Side chains at the interface of a minibinder and a HicB antitoxin

The starting design was a 94-residue minibinder set against a bacterial HicB family antitoxin from a type II toxin-antitoxin system.

The target sequence, possibly one domain of the protein: MDFYTTVLRKSGDYWVALCLENGLVGQGDTKDEAIRKLKEAIESFEEELEKDSDVYSAPISIKELHEFLTVEGKEPISEEYELRAVHA

The starting binder: SQISEEDVESGKPFQAIVNIFLDVLEENGLDFYYDGPEPVIPLTKENAEVFFKELSKVAKEAKKKEGETQAYADFVEAADALLYLLRLIIEKNN

In silico complex, binder last:
């Protein structure tokens, strides 16, 4: 029942997925592509962690989430957000 | 919706919060869907308002205990991040 908590938003003509547990990101031209890219990043991270238990990981902070949501604080936020429980 | 001590002490605060959101959606008959086995929760203004109300209550109770363990402190921090997201959606979405 373990999953990764993911915020998915539109960014112009593409989608960006952020994993809250580790700060990893995926992007693509569609929601499915962004999620697929995120899953690939998580898989690569988990492989690195298996080889080296000292690999650093931290949950996203409020500051990092703010930066994700506001495009450097200058552009309107997306109108479309989703929260997903991603199985990687 | 209450958060169990087991869920807080699991060290997986975002998962615990998402499970709260899923329970709240089901209890209120609000829309979400599955992509295969994965739940997908549109963060509409309506969903965000319901989540904000429930998570605020849970976070307030957890904050009374944040000095007791690192797990409660971590849960409060995760809840605050998601409350920020929810507030932004509520305020900017029409």
């Amino acid at each position: 029942m373990d999953f990764y908590t993911t915020v998915l938003r539109k960014s112009g003509d593409y989608w960006v997925a952020l994993c809250l547990e580790n700060g990893l990101v995926g992007q693509g031209d569609t929601k499915d592509e962004a999620i697929r890219k995120l899953k690939e990043a998580i898989e690569s991270f988990e492989e690195e962690l298996e080889k080296d238990s000292d690999v650093y990981s931290a949950p996203i902070s409020i500051k990092e989430l703010h930066e994700f949501l506001t495009v450097e604080g200058k552009e309107p936020i997306s109108e479309e957000y989703e929260l997903r429980a991603v199985h990687a | 919706s209450q958060i169990s001590e087991e869920d807080v002490e699991s060290g997986k605060p975002f998962q615990a919060i998402v499970n709260i959101f899923l329970d709240v959606l089901e209890e209120n008959g609000l829309d979400f869907y599955y992509d295969g086995p994965e739940p997908v929760i549109p963060l509409t203004k309506e969903n965000a308002e319901v989540f904000f109300k429930e998570l605020s209550k849970v976070a307030k109770e957890a904050k009374k205990k944040e000095g007791e363990t690192q797990a409660y402190a971590d849960f409060v921090e995760a809840a605050d991040a998601l409350l920020y997201l929810l507030r932004l959606i509520i305020e900017k979405n029409n």

Every structure and effect described here came from computational prediction, and none was measured.

The binder's second strand and the following loop ran alongside the target, with P39, I41 and L43 making backbone hydrogen bonds to target A85, L83 and Y81. Its second helix lay against target F3, T5 and L20, and its fourth helix covered target I62, H66 and L69. Each variant was made from the best binder so far, called the parent, and compared with it. All mutations were in the binder.

Q15I replaced a second-helix glutamine that touched target D2 and F3 and hydrogen-bonded to the F3 backbone. From what the model said, it likely enhanced binding. Isoleucine gave up the hydrogen bond and lay against target F3 and Y4. Nonpolar packing on these aromatics may have helped in this parent, although contacts also shifted elsewhere. Q15I was carried forward.

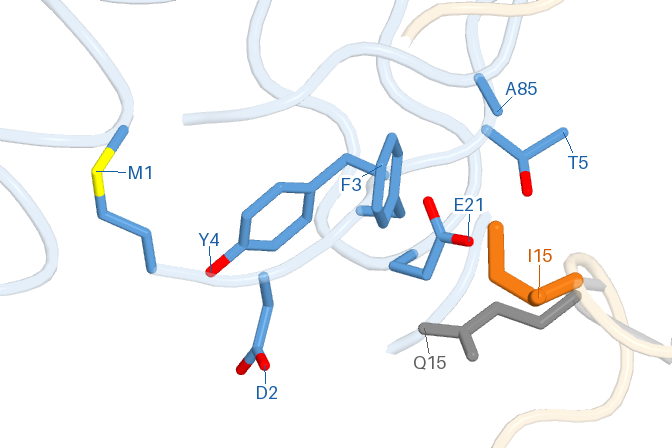
Q15I, with the old side chain gray, the new one orange, and target residues including D2, F3 and Y4 blue. Only one of the repeated predictions is pictured each time, with dashes for its possible hydrogen bonds; the discussion ignores those that don't recur across predictions.

P39A changed the second-strand proline that rested on target A85 and bonded to its backbone. On this prediction, binding would be about the same, so the parent stayed. Alanine lost the packing but kept the hydrogen bond, suggesting that the ring itself contributed little.

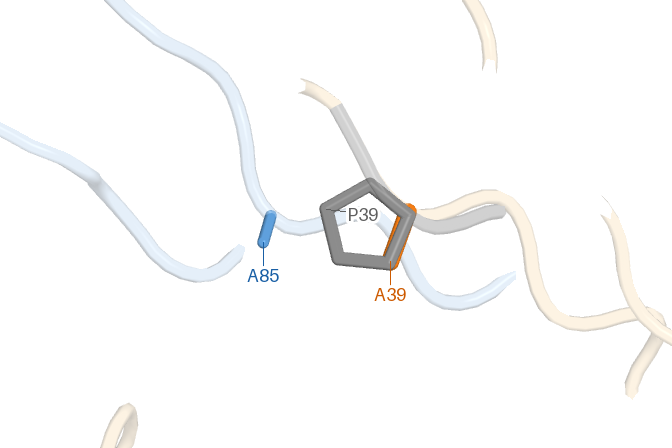
P39A beside target A85.

I15E put an acid in place of the isoleucine lying on target F3 and Y4. The modelled variant seemed to bind far less strongly than the parent and was dropped. Glutamate touched only F3, and binder K12 and E38 lost their salt bridges to target D2 and R84. A charge beside an aromatic ring may have been costly, at least in this background.

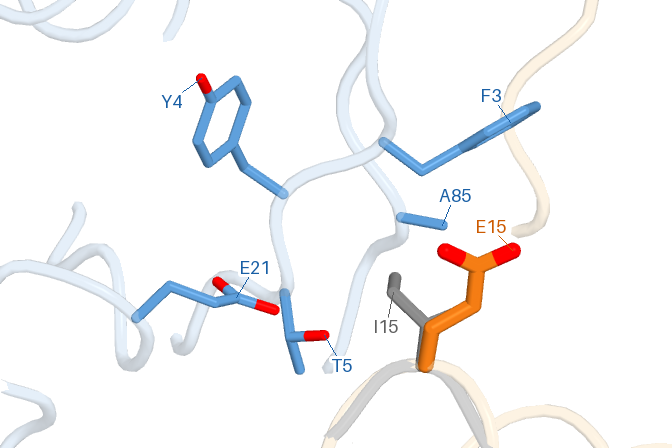
I15E near target F3, Y4 and T5.

E38M/V40E altered two second-strand residues. E38 had formed salt bridges with target K39 and R84 and contacted A85 through H87, while V40 lay against target E82 and R84. According to the model, the pair likely diminished binding greatly. Methionine kept the packing but lost the bridges and a hydrogen bond to the target H87 backbone. E40 paired with target R84 but sat near the acids D32 and E82, so repulsion and lost polar contacts were both plausible causes.

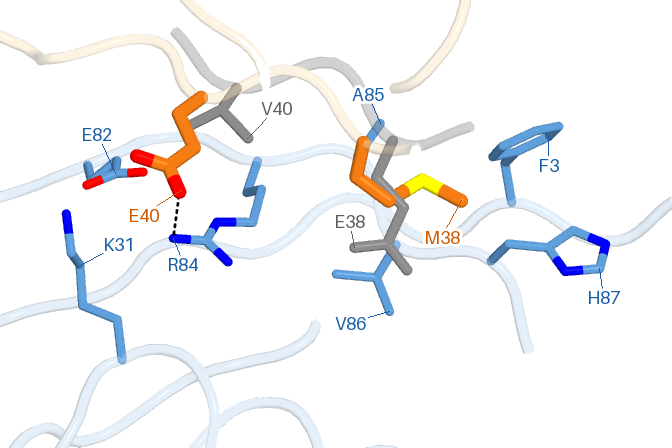
E38M/V40E with target E82, R84 and H87.

E38I/Y84E replaced the same glutamate along with a fourth-helix tyrosine that covered target I62, L65, H66 and L69 and hydrogen-bonded to H66. The prediction was for much weaker binding. I38 reached only target A85, E84 reached only target I62, and binder P39 lost its backbone bond. Two parts of the interface had thinned at once, so the blame could not be divided.

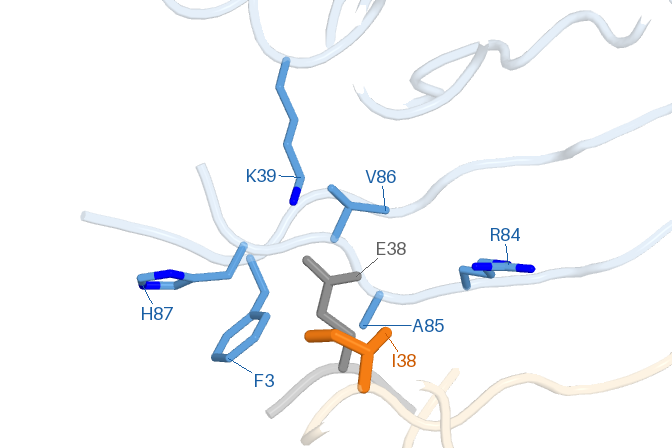
E38I with target K39, R84, A85 and H87.

E5R reversed a charge in the first helix, at a position with no lasting target contact. In the model, this variant seemed to bind about as strongly as the parent, which was retained. Arginine found no partner either, presumably being too far from the target.

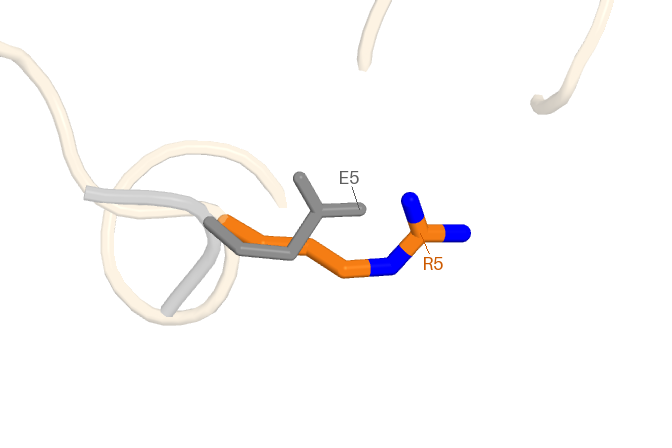
E5R, with no target residue close enough to draw.

I41N/L43P changed the strand and loop residues that bonded to the backbones of target L83 and Y81, both of which also packed against L83. The model indicated a likely large loss of binding, and it could not place the variant reliably on the target. Proline has no amide hydrogen to donate and asparagine is a poor partner for leucine, so either might have undone the strand pairing.

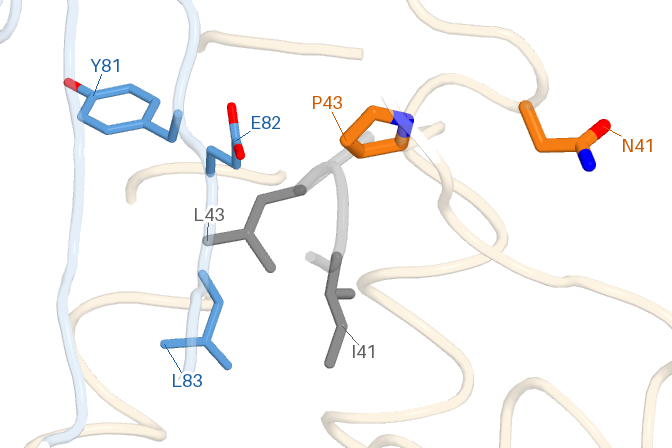
I41N/L43P laid onto the parent's pose, with target Y81, E82 and L83.

L88F enlarged a fourth-helix leucine whose only partner was target L69. On this prediction, it would make binding stronger. Phenylalanine kept that contact and also reached target T70, P76 and Y81. The broad ring probably spanned a surface between helix and loop that leucine could not cover. This variant became the parent.

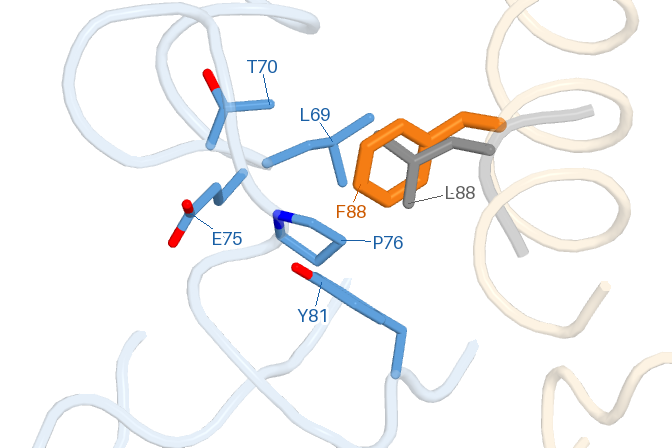
L88F among target L69, T70, P76 and Y81.

P39W/I89Q replaced the proline on target A85 and a fourth-helix isoleucine on target Y81. As modelled, the variant seemed to bind less strongly than the parent. Tryptophan kept the backbone bond but found nothing to pack against, and its neighbour E38 lost the hydrogen bond to target H87. Glutamine only grazed target E79 and Y81. Either a disturbed strand or poorer cover of Y81 could have been responsible.

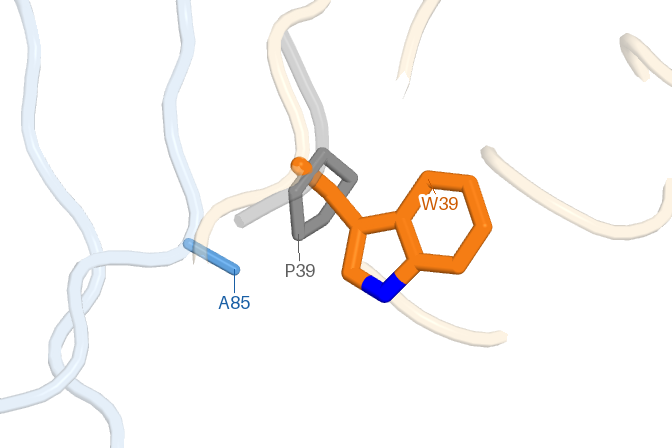
P39W beside target A85.

F14A/F21I removed two rings from the second helix. F14 had contacted target T5, L20, E21 and P59, and F21 had contacted target L83. From what the model said, binding likely fell sharply. Alanine reached only E21, isoleucine scarcely met L83, and binder I15 came away from target F3 and Y4. Lost packing along the helix was a likely cause, though neither mutation was tested alone.

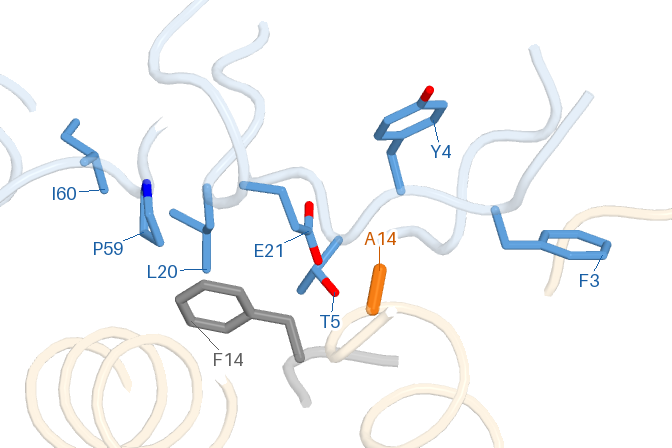
F14A with target T5, L20, E21 and P59.

E38D/F88Y shortened the glutamate that paired with target K39 and added a hydroxyl to the ring lying on target L69, T70, P76 and Y81. Together they were predicted to make binding weaker. Aspartate kept its contacts with target A85 through H87 but lost the salt bridge. Tyrosine hydrogen-bonded to the target L69 backbone and packed against that residue alone. Shorter reach at one site or added polarity at the other may have mattered.

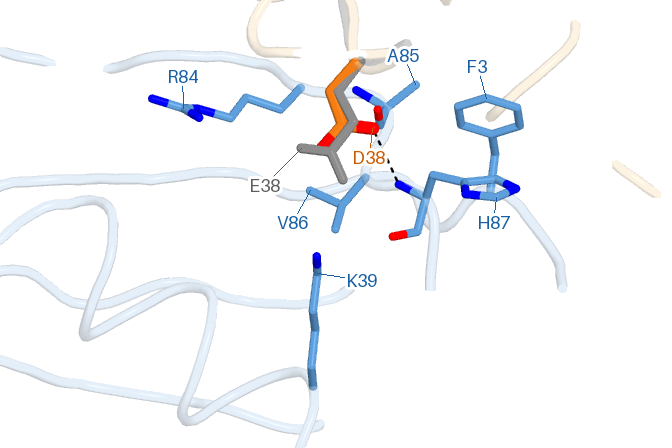
E38D with target K39, R84 and H87.

I15Q restored the original glutamine where isoleucine now touched target F3, Y4 and T5. The computed variant seemed to bind about as strongly as the parent, so I15 stayed. Glutamine hydrogen-bonded to the backbones of target M1 and F3, while binder V18 and N19 gained contact with F3. These gains may have offset the lost packing. Isoleucine's earlier advantage apparently depended on the rest of the design.

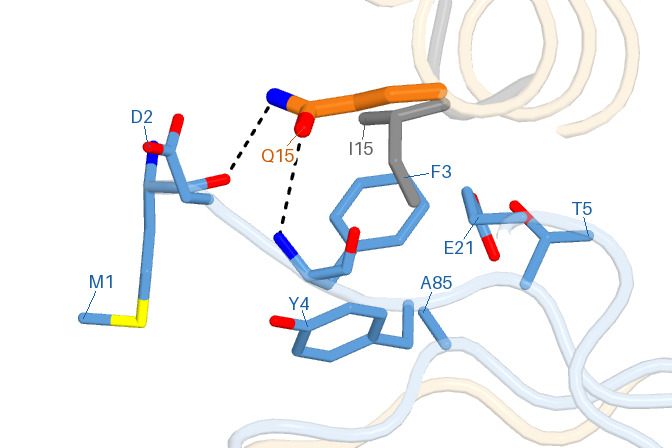
I15Q near target M1, F3, Y4 and T5.

F51L/A81I combined a change in the third helix, which had no steady target contact at that position, with enlargement of a fourth-helix alanine that just brushed target I62 and L65. By the model's account, the pair likely enhanced binding, and both mutations were carried forward. I81 packed against target I60, and binder L82 gained contacts with target L20 and L83. Better filling by isoleucine was plausible, but L51, still out of contact, could have acted indirectly.

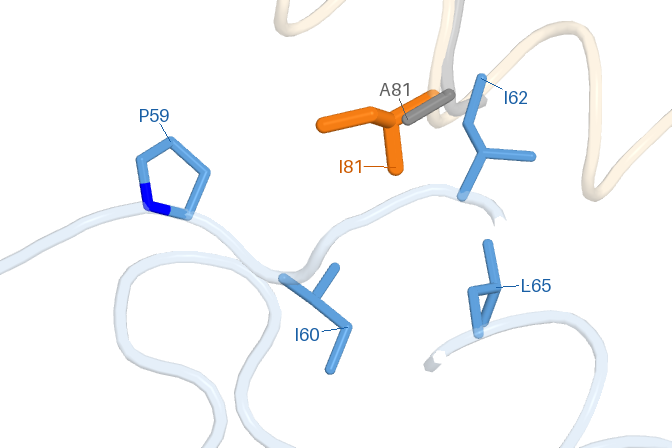
A81I with target I60, I62 and L65.

F14K exchanged the ring on target T5, L20, E21 and P59 for a long, charged side chain. On this prediction, binding would be little different, and F14 was kept. Lysine still lay against T5 and L20, so its methylene chain perhaps supplied the useful part of the ring's packing.

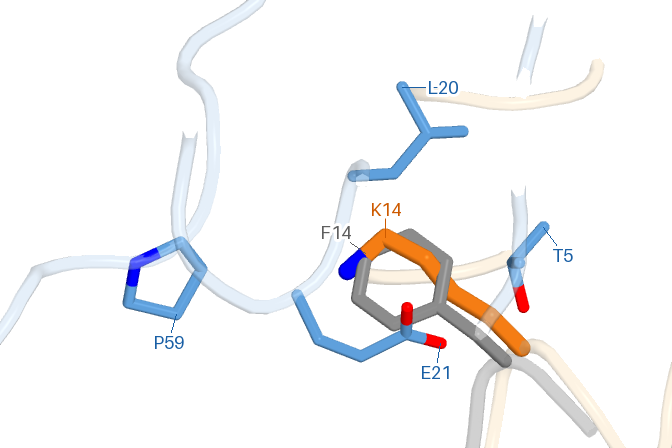
F14K with target T5, L20, E21 and P59.

E38V/I41W replaced the glutamate bridging target K39 and R84 and the strand isoleucine on target L83. In the prediction, the variant seemed to bind less strongly than the parent. Valine retained only target A85, whereas tryptophan kept the backbone bond and touched target L83 and R84. The losses at position 38 offered the simpler explanation, but a cost from tryptophan's bulk could not be excluded.

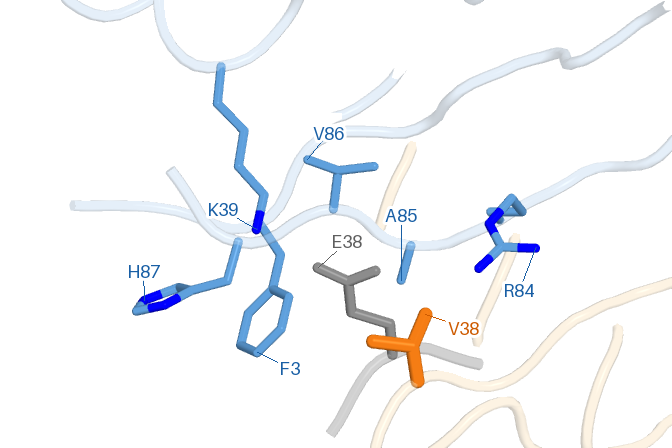
E38V with target K39, R84, A85 and H87.

I15E/Y34F changed the isoleucine on target F3, Y4 and T5, together with a first-strand tyrosine that had no regular target partner. The model suggested little or no effect on binding, and the parent stayed. E15 touched only F3, F34 made no steady contact, and binder K12 lost its salt bridge. Binder V18 gained contact with target F3, but the contacts did not clearly explain why glutamate was tolerated here after its earlier large penalty.

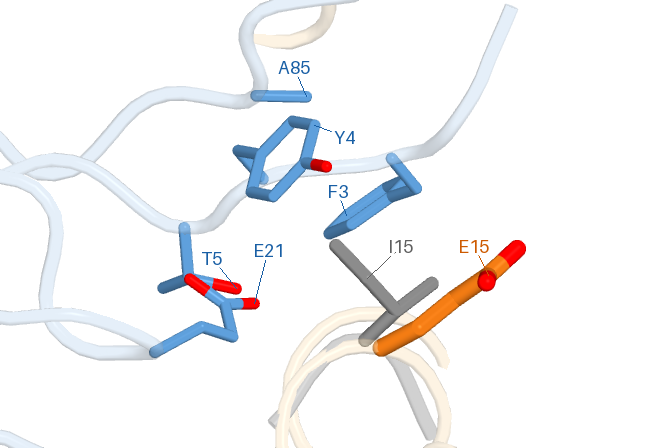
I15E beside target F3, Y4 and T5.

K12E reversed the charge of a loop lysine that formed a salt bridge with target D2. The modelled variant seemed to bind about as strongly as the parent and was not adopted. Glutamate left two negative charges close together, while binder L85 gained contact with target V7. The bridge was probably worth little, as is common where water screens the charges.

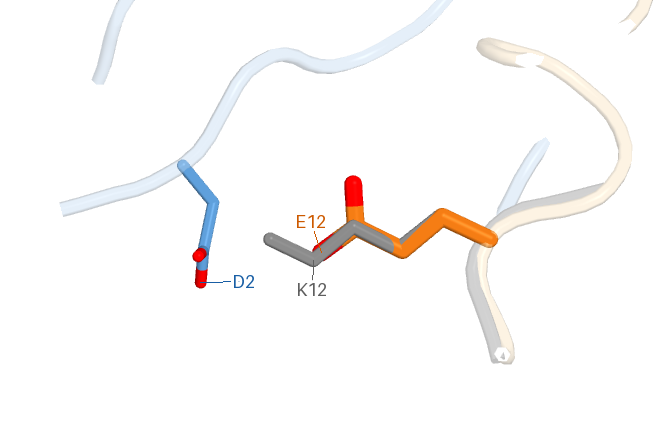
K12E beside target D2.

The best design overall carried Q15I/F51L/A81I/L88F and was predicted to bind far more strongly than the start.

Its sequence: SQISEEDVESGKPFIAIVNIFLDVLEENGLDFYYDGPEPVIPLTKENAEVLFKELSKVAKEAKKKEGETQAYADFVEAADILLYLLRFIIEKNN

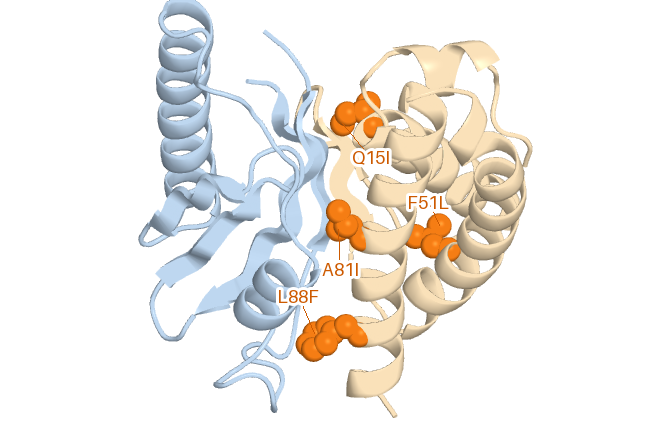
The final complex, with the target pale blue, the binder pale orange and the side chains of Q15I/F51L/A81I/L88F as orange spheres.

Taken together, the predictions favored a binder strand paired with target Y81 through A85, with nonpolar side chains at binder positions 40, 41 and 43. They also favored glutamate at 38, long enough to reach target K39 and R84. Every variant that replaced it fared worse, although each carried a second mutation. An acid at 40, asparagine at 41 and proline at 43 looked best avoided, again on the evidence of paired mutations.

On the binder's fourth helix, the predictions favored generous hydrophobic cover. The clearest case was phenylalanine at 88, spanning target L69 to Y81. Paired mutations also supported binder I81 against target I60, binder Y84 against target H66 and binder I89 against target Y81, and argued against more polar replacements at 84, 88 and 89.

The second helix allowed more choice. Position 14 accepted phenylalanine or lysine, both reaching target T5 and L20, but shrinking 14 and 21 together was strongly disfavored. Isoleucine was the safest residue tried at 15, though its advantage varied with the background. The charges at binder positions 5 and 12 and the proline ring at 39 made little predicted difference.